Scientist: A proline sits in a helix at this site on a Bacillaceae stress protein, its ring offering a small nonpolar surface. We start with a 91-residue minibinder.

Target: MNFCSNKYKNYPWQHIVFFKFNEKSTNEYEQCLLDVLLSFKKTIPGIIELTAAFNDTDELDRIQGFRLGLQIIFENKQSLIEYAMNPNHLYFQKQLGPVFENAIVVDYPLKYEKKK

Starting binder: NMTDKDMVARQIVGVFRNYKDTLSDEEIKEKILSGNDQFIKNFGIKPKDIAEMLSDEQIEEMAEEVKKMGGGLEERFKKIVKEVKKELEKR

Structure prediction before any mutation:
């Protein structure tokens, strides 16, 4: 039984996803998917910040087919865990499925020492 | 690809998987119902349609996924889901 410490903190968590679409996809369909992702800020609790957009890099040889980016900062790890099973997120996954080829997912805590 | 029935089933199994060791059955039921309310409110899926998706066959299929978690949790899980179904039928 450990001595309770006030050093334990809930860190915000970064969630980053890049999407690659298959040949059944269209620009119009991908725009609809982007619009759904952008709606998460208002429909899913625990989101501090959300950005999503099409890949607009001039480094065309480094795109590797990933056209859509999503970045979310969650209040804490629990919010990220609950996001995975959130109905709005599951709805997005359902709509994504027919045009999905692959994704890259990166999750990490935002560990800051200085807090206000 | 994923159907509405699959979407609902994933939410239910996922909530149970995440909370089976830390929350009571009542708390898990309420989290499942909260998620069902979001399907209803945000995507126009009716409560009775969700309840119909939770047929005895579907409950058994979800319970098979729960069985893979170990610990003999199938009957606990099925009881929770049957209570969710009954609550949805009242709406």
């Amino acid at each position: 039984m450990n001595f309770c410490s006030n050093k334990y903190k809930n860190y915000p968590w970064q969630h980053i996803v890049f999407f690659k679409f298959n040949e059944k996809s269209t620009n119009e369909y991908e725009q609809c998917l982007l619009d759904v992702l952008l709606s998460f800020k208002k429909t899913i609790p625990g989101i501090i910040e959300l950005t999503a957009a099409f890949n607009d890099t001039d480094e065309l040889d480094r795109i590797q087919g990933f056209r859509l980016g999503l970045q979310i900062i969650f209040e804490n790890k629990q919010s990220l865990i609950e996001y995975a099973m959130n109905p709005n997120h599951l709805y997005f996954q359902k709509q994504l499925g027919p045009v999905f080829e692959n994704a890259i997912v990166v999750d990490y805590p935002l560990k800051y020492e200085k807090k206000k | 690809n994923m159907t509405d029935k699959d979407m609902v089933a994933r939410q239910i199994v996922g909530v149970f998987r995440n909370y089976k060791d830390t929350l009571s059955d009542e708390e898990i039921k309420e989290k499942i119902l909260s998620g069902n309310d979001q399907f209803i409110k945000n995507f126009g899926i009716k409560p009775k349609d969700i309840a119909e998706m939770l047929s005895d066959e579907q409950i058994e299929e979800m319970a098979e996924e729960v069985k893979k978690m170990g610990g003999g949790l199938e009957e606990r899980f099925k009881k929770i889901v049957k209570e969710v179904k009954k609550e949805l039928e009242k709406r």

Colleague: That is the target's Pro87, near Met85, Asn88, Leu90 and Tyr91. All structures and binding effects here are computed, not measured. Each replacement is in the binder, and each candidate is compared with the working design, the best so far.

Scientist: True or false: with Phe39Gln, the binder no longer binds as well.

Colleague: True, it is predicted to bind less well. Phe39, in the binder's second helix, lies against the target's Pro87. With glutamine, the binder cannot be placed reliably. A polar amide probably covers that ring poorly.

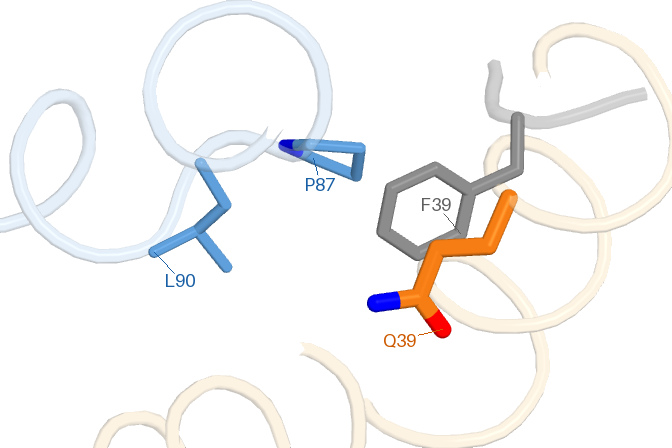
Phe39Gln near the target's Pro87 and Leu90, with the old side chain gray, the new one orange and target residues blue. Throughout, dashed lines are the polar contacts of just the one model drawn; a bond that most other predictions lack is treated as absent in the text.

Scientist: Should Met2Glu + Gln11Phe + Val15Leu + Gly35Trp keep, gain or lose binding?

Colleague: It is predicted to lose binding. Originally, Met2 meets the target's Gln93 and Lys94, Gln11 meets Leu90, and Val15 and Gly35 graze Met85 and Pro87 respectively. The candidate's placement is uncertain. Added bulk might crowd the interface, but no single replacement can be blamed.

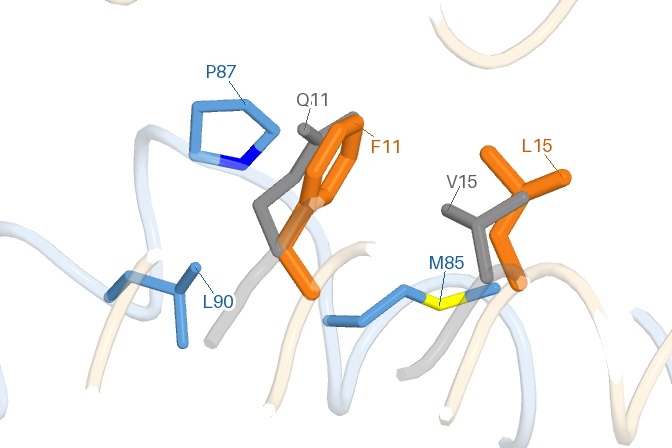
Gln11Phe and Val15Leu near the target's Met85, Pro87 and Leu90.

Scientist: If we make Asn1Ile + Met7Ile + Gly35Val, do we lose affinity?

Colleague: Yes, predicted affinity falls. Asn1 touches the target's Gly97 and Pro98, while Met7, in the first helix, spans Leu90, Tyr91 and Lys94. Branched isoleucine may lack methionine's flexible reach, though no dependable arrangement emerges to check that.

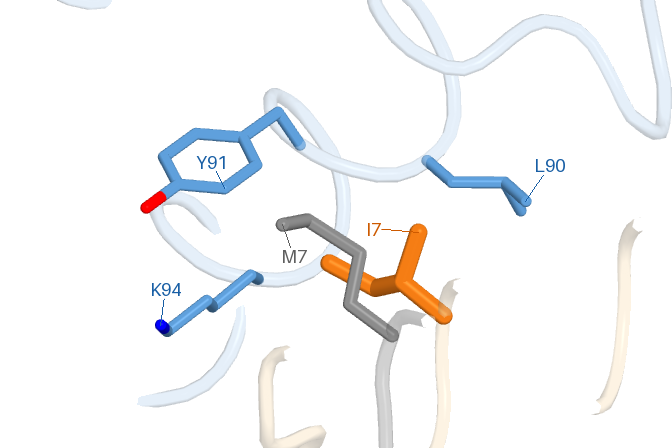
Met7Ile near the target's Leu90, Tyr91 and Lys94.

Scientist: Assess Thr3Ala + Met7Leu + Tyr19Phe + Lys31Phe for gain or loss.

Colleague: A loss is predicted, with no trustworthy binding geometry. Thr3 only brushes the target's Lys94, but Tyr19 hydrogen-bonds to Gln78 and Glu82, and Lys31 forms a salt bridge with Glu82. Phenylalanines can do neither, which may matter, as may changing Met7. The starting sequence remains our working design.

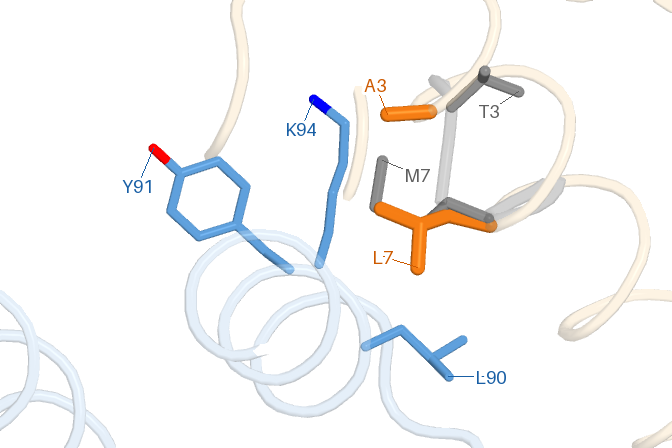
Met7Leu and Thr3Ala, laid onto the earlier design's pose, near the target's Leu90, Tyr91 and Lys94.

Scientist: True or false: Arg10Lys + Gln11Leu + Gly14Lys + Gly35Lys weakens binding.

Colleague: True, as predicted. Arg10 and Gly14 originally skim the target's Met85. Long, charged lysines replacing glycines beside Met85 and Pro87 may fit badly, but the new contacts are too uncertain to read.

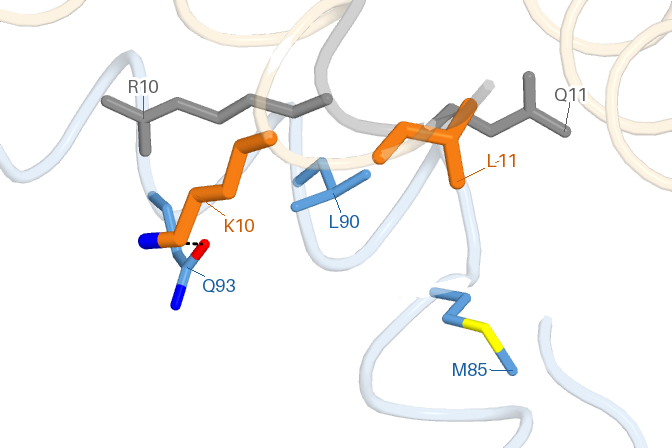
Gln11Leu and Arg10Lys near the target's Met85, Leu90 and Gln93.

Scientist: What is expected of Phe43Tyr + Met69Tyr?

Colleague: A predicted gain, so this becomes the working design. Phe43, in the second helix, rests against the target's Asn88 and Tyr91. Tyrosine keeps the Tyr91 contact and adds a hydrogen bond to Asn88, suiting a patch both aromatic and polar. That plausibly explains the gain, although position 69, without lasting target contact either way, could contribute.

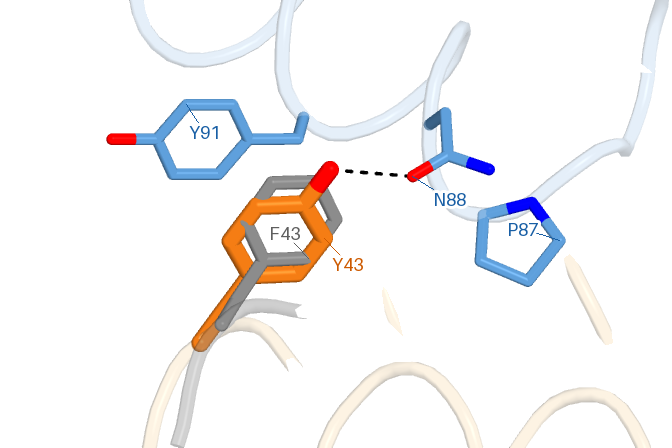
Phe43Tyr near the target's Pro87, Asn88 and Tyr91.

Scientist: If we make Arg10Lys + Gln11Asn + Asn18Thr, does affinity drop?

Colleague: No, predicted affinity rises greatly, and all three carry forward. Along the first helix, Lys10 meets the target's Leu90 as arginine does. Position 11 trades its Leu90 contact for a hydrogen bond to the Met85 backbone, and position 18 shifts from Ile81 to Met85. The shorter amide may suit that backbone, while threonine offers a methyl group for packing. Their shares cannot be separated.

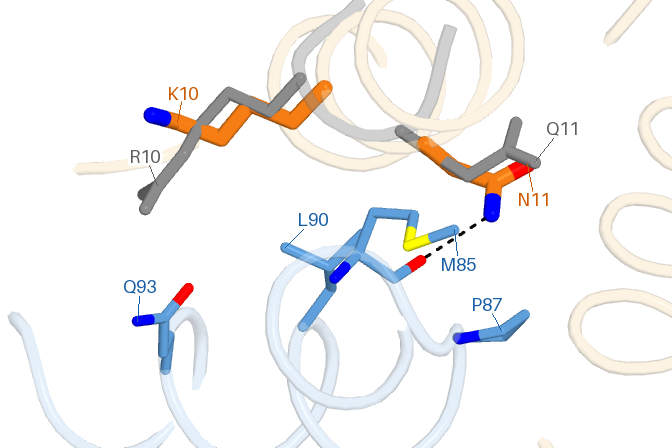
Gln11Asn and Arg10Lys near the target's Met85, Pro87, Leu90 and Gln93.

Scientist: Assess Leu33Phe + Gly35Tyr + Lys41Glu + Glu52Lys.

Colleague: It is predicted to gain affinity and becomes the working design. Where Gly35 hardly reaches the target's Pro87, tyrosine covers both Pro87 and Met85. The others make no persistent target contact, before or after. The added cover is a plausible cause, but it is not isolated, and bulk is no guarantee: an earlier losing candidate has tryptophan here.

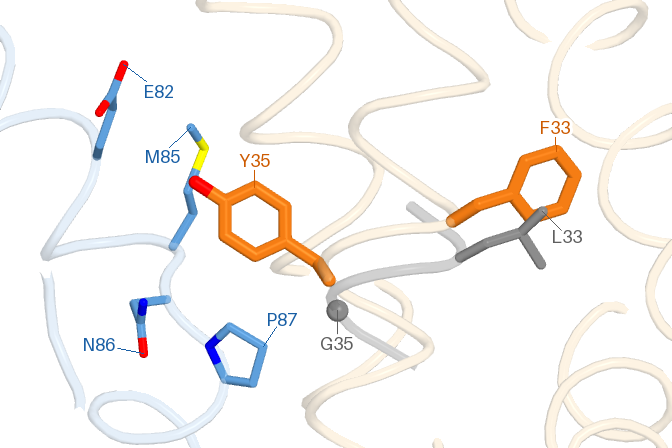
Gly35Tyr and Leu33Phe near the target's Glu82, Met85, Asn86 and Pro87.

Scientist: True or false: Asn1Gln + Glu27Gln + Glu64Asp weakens binding.

Colleague: False; predicted binding is about the same, and the working design stays. At the binder's tip, Gln1 keeps the target's Pro98 but lets go of Gly97, suggesting that contact matters little. Positions 27 and 64 stay off the interface.

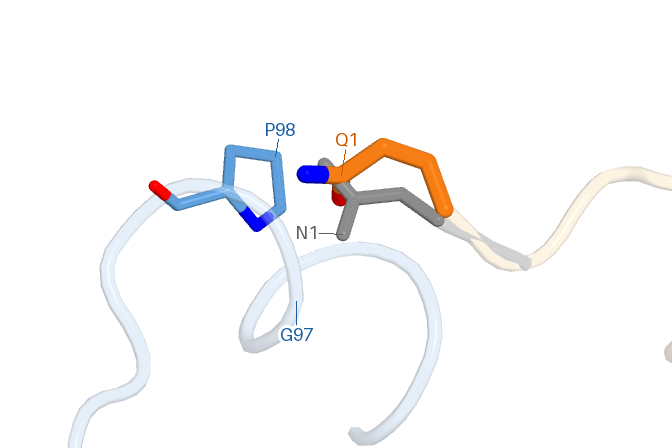
Asn1Gln near the target's Gly97 and Pro98.

Scientist: Would Glu64Asp alone keep, gain or lose binding?

Colleague: It is expected to keep it, and is not adopted. This fourth-helix side chain shortens but retains its charge, and neither version engages the target.

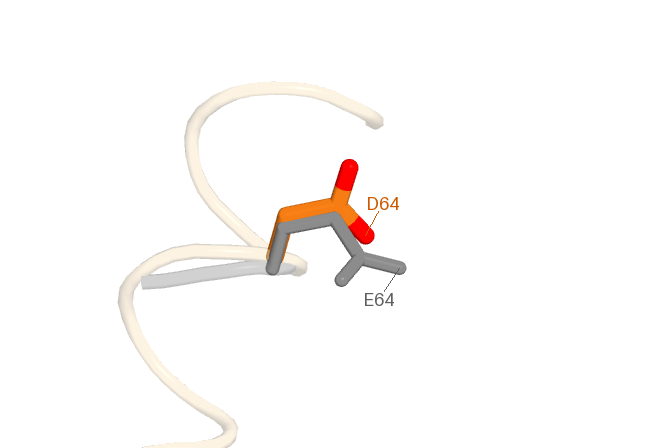
Glu64Asp, with no target residue close enough to draw.

Scientist: If we make Ile32Val + Phe39Met + Ile45Leu, do we lose affinity?

Colleague: Yes, predicted affinity falls sharply. Met39 still touches the target's Pro87, but the binder's Gln38 loses Pro87 and its hydrogen bond to Asn88, and Met7 loses Lys94. Phenylalanine's rigid ring may seat the helix better. Positions 32 and 45 stay off the target but could alter the binder's own packing.

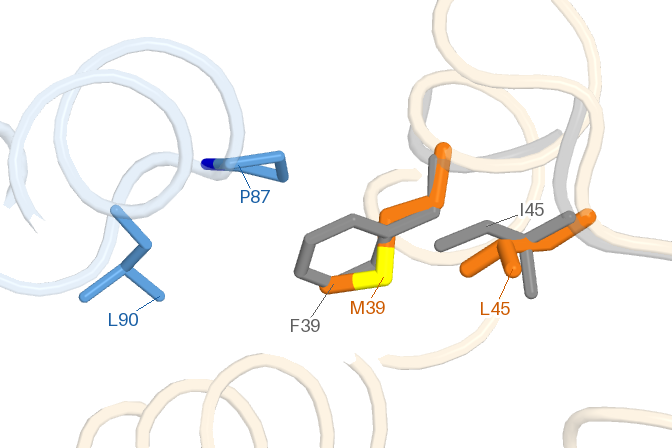
Phe39Met and Ile45Leu near the target's Pro87 and Leu90.

Scientist: Assess Asn11Ser + Tyr35Gly + Tyr43Phe.

Colleague: A large loss is predicted. Ser11 only grazes the target, without the hydrogen bond to the Met85 backbone. Gly35 gives up the cover over Met85 and Pro87, and Phe43 cannot hydrogen-bond to Asn88. The binder's Val15 also loses Met85. Together these interactions appear important.

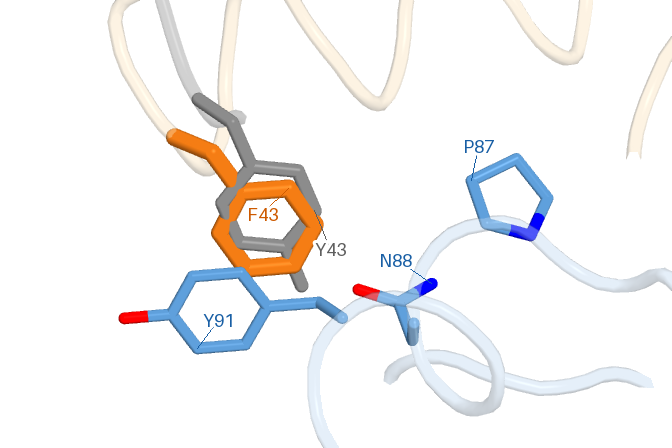
Tyr43Phe near the target's Pro87, Asn88 and Tyr91.

Scientist: True or false: Gln58Leu weakens binding.

Colleague: False; it is predicted to bind about as well. Neither residue at this fourth-helix position holds onto the target, so the extra hydrophobicity seems to buy nothing. We keep Gln58.

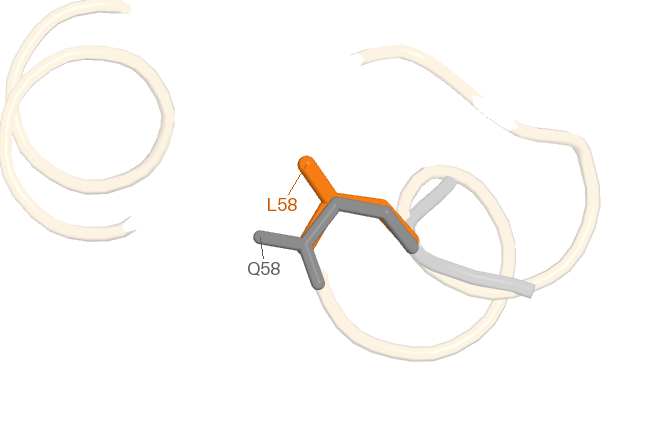
Gln58Leu, with no target residue close enough to draw.

Scientist: Is Met2Phe expected to keep, gain or lose binding?

Colleague: To lose it, by prediction. In the opening loop, phenylalanine meets the target's Leu90, Gln93 and Lys94 just as methionine does, and the binder's Lys10 even gains a hydrogen bond to Gln93. The contacts don't explain the loss; perhaps a flexible chain fits better.

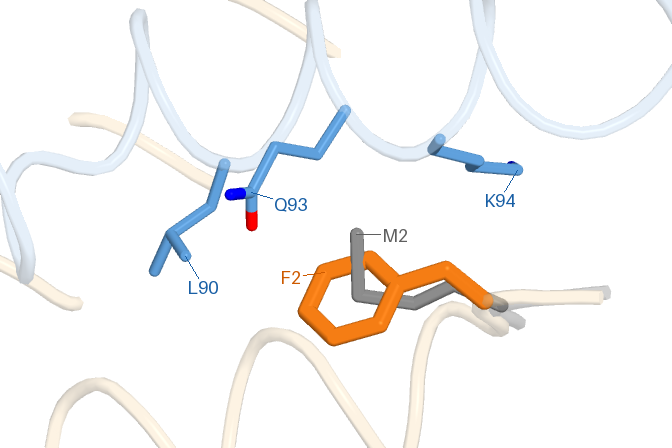
Met2Phe near the target's Leu90, Gln93 and Lys94.

Scientist: If we make Phe39Val + Tyr43Phe, does affinity drop?

Colleague: Yes, steeply, in the prediction. Val39 still touches the target's Pro87, but Phe43 loses Asn88, keeping only Tyr91. The binder's Gln38 slips off Pro87 and Met7 off Lys94, though Tyr35 picks up Asn86. Both the smaller side chain and the missing hydroxyl may loosen the fit.

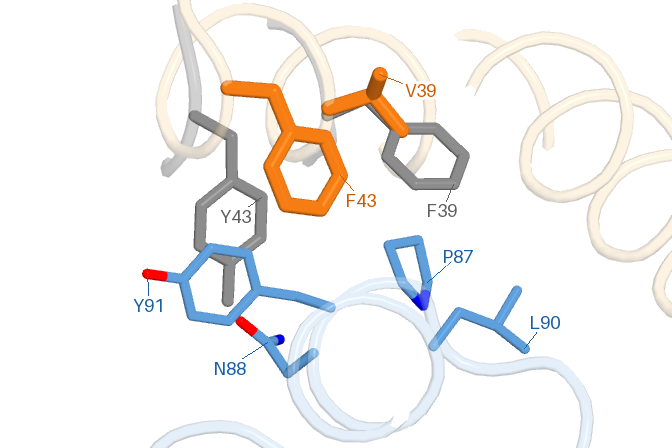
Tyr43Phe and Phe39Val near the target's Pro87, Asn88, Leu90 and Tyr91.

Scientist: Assess Asn1Met + Phe33Leu + Tyr43Phe.

Colleague: Predicted affinity is much lower. Met1 leaves the target's Gly97 and Pro98, and position 33 remains off the interface. Phe43 touches Pro87, Asn88 and Tyr91 but lacks the hydrogen bond. The binder gains a salt bridge from Lys31 to Glu82 and a hydrogen bond from Gln38 to Asn86, apparently without compensating. Tyr43Phe recurs in large losses, which implicates the hydroxyl, though always alongside other replacements.

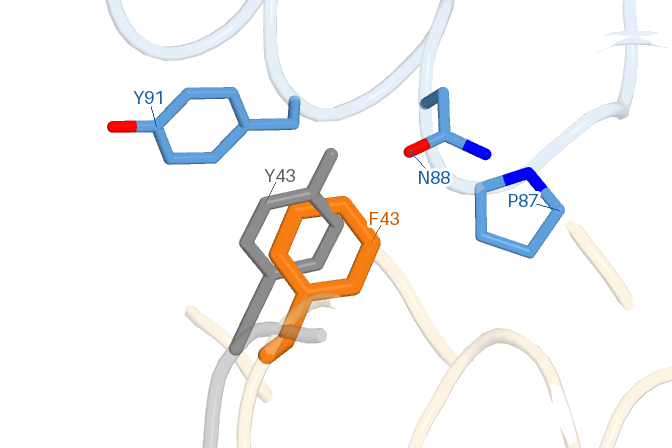
Tyr43Phe beside the target's Pro87, Asn88 and Tyr91.

Scientist: True or false: Met53Trp weakens binding.

Colleague: False; it is predicted to bind better, and joins the working design. Neither side chain at this third-helix position has lasting target contact, so the contacts offer no explanation. Tryptophan might steady the binder's fold.

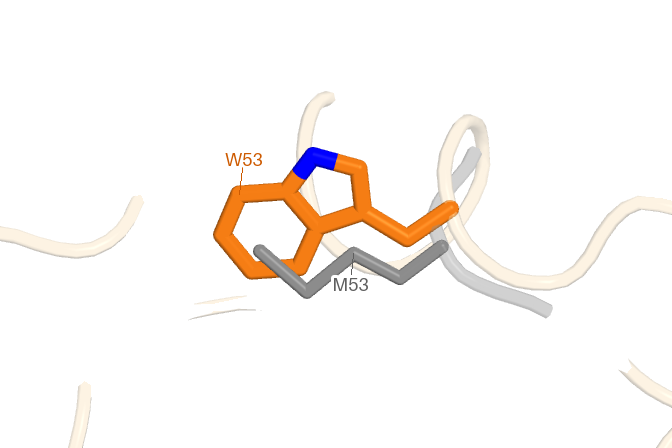
Met53Trp, with no target residue close enough to draw.

Scientist: Should Asn1His + Asp4Gln + Lys10Phe + Tyr35Gln keep, gain or lose binding?

Colleague: It is predicted to lose heavily, and its placement is unreliable. In the working design, Asn1 touches the target's Pro98, Lys10 brushes Leu90, Asp4 forms a salt bridge with Lys94, and Tyr35 covers Met85 and Pro87. Removing that charge and that ring could both hurt.

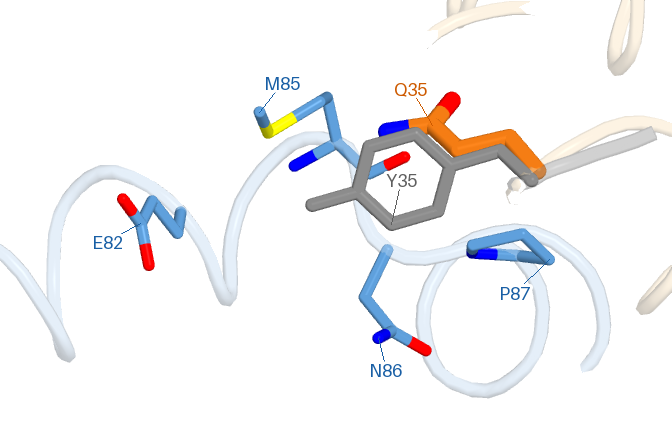
Tyr35Gln, laid onto the earlier design's pose, near the target's Glu82, Met85, Asn86 and Pro87.

Scientist: Which design is best overall?

Colleague: The one carrying Arg10Lys + Gln11Asn + Asn18Thr + Leu33Phe + Gly35Tyr + Lys41Glu + Phe43Tyr + Glu52Lys + Met53Trp + Met69Tyr. It is predicted to bind far better than the start, with a confidently modelled interface.

Final binder: NMTDKDMVAKNIVGVFRTYKDTLSDEEIKEKIFSYNDQFIENYGIKPKDIAKWLSDEQIEEMAEEVKKYGGGLEERFKKIVKEVKKELEKR

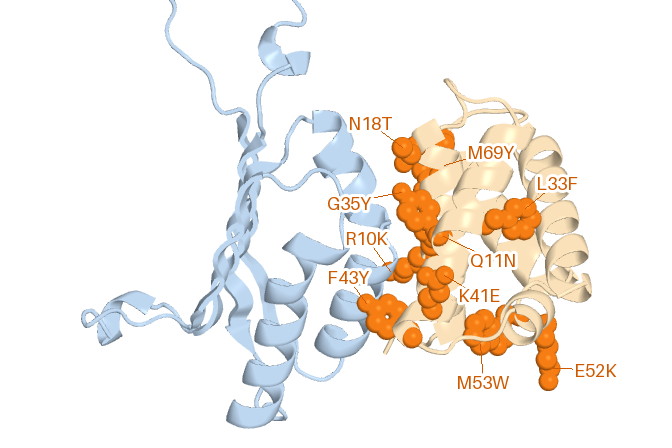
The final complex, with the target pale blue, the binder pale orange and side chains that differ from the start as orange spheres.

Scientist: What does this target want from a binder?

Colleague: The predictions favor covering its Met85 and Pro87, with hydrogen bonds alongside. On the binder's second helix, that means aromatic rings at Tyr35 and Phe39, with Gln38, Asn42 and Tyr43 bonding to the target's Asn88. On the first, it means a short amide, Asn11, for the Met85 backbone, compact Val15 and Thr18 against Met85, and Tyr19 bonding to Glu82. Flexible Met2 and Met7 and acidic Asp4 engage the target around Lys94. Away from the interface, Trp53 helps for unclear reasons.

They disfavor glutamine at binder position 39 and phenylalanine at 2. Less certainly, since these come in combinations, they argue against smaller nonpolar residues at 39, branched ones at 7, and losing the ring at 35 or the hydroxyl at 43.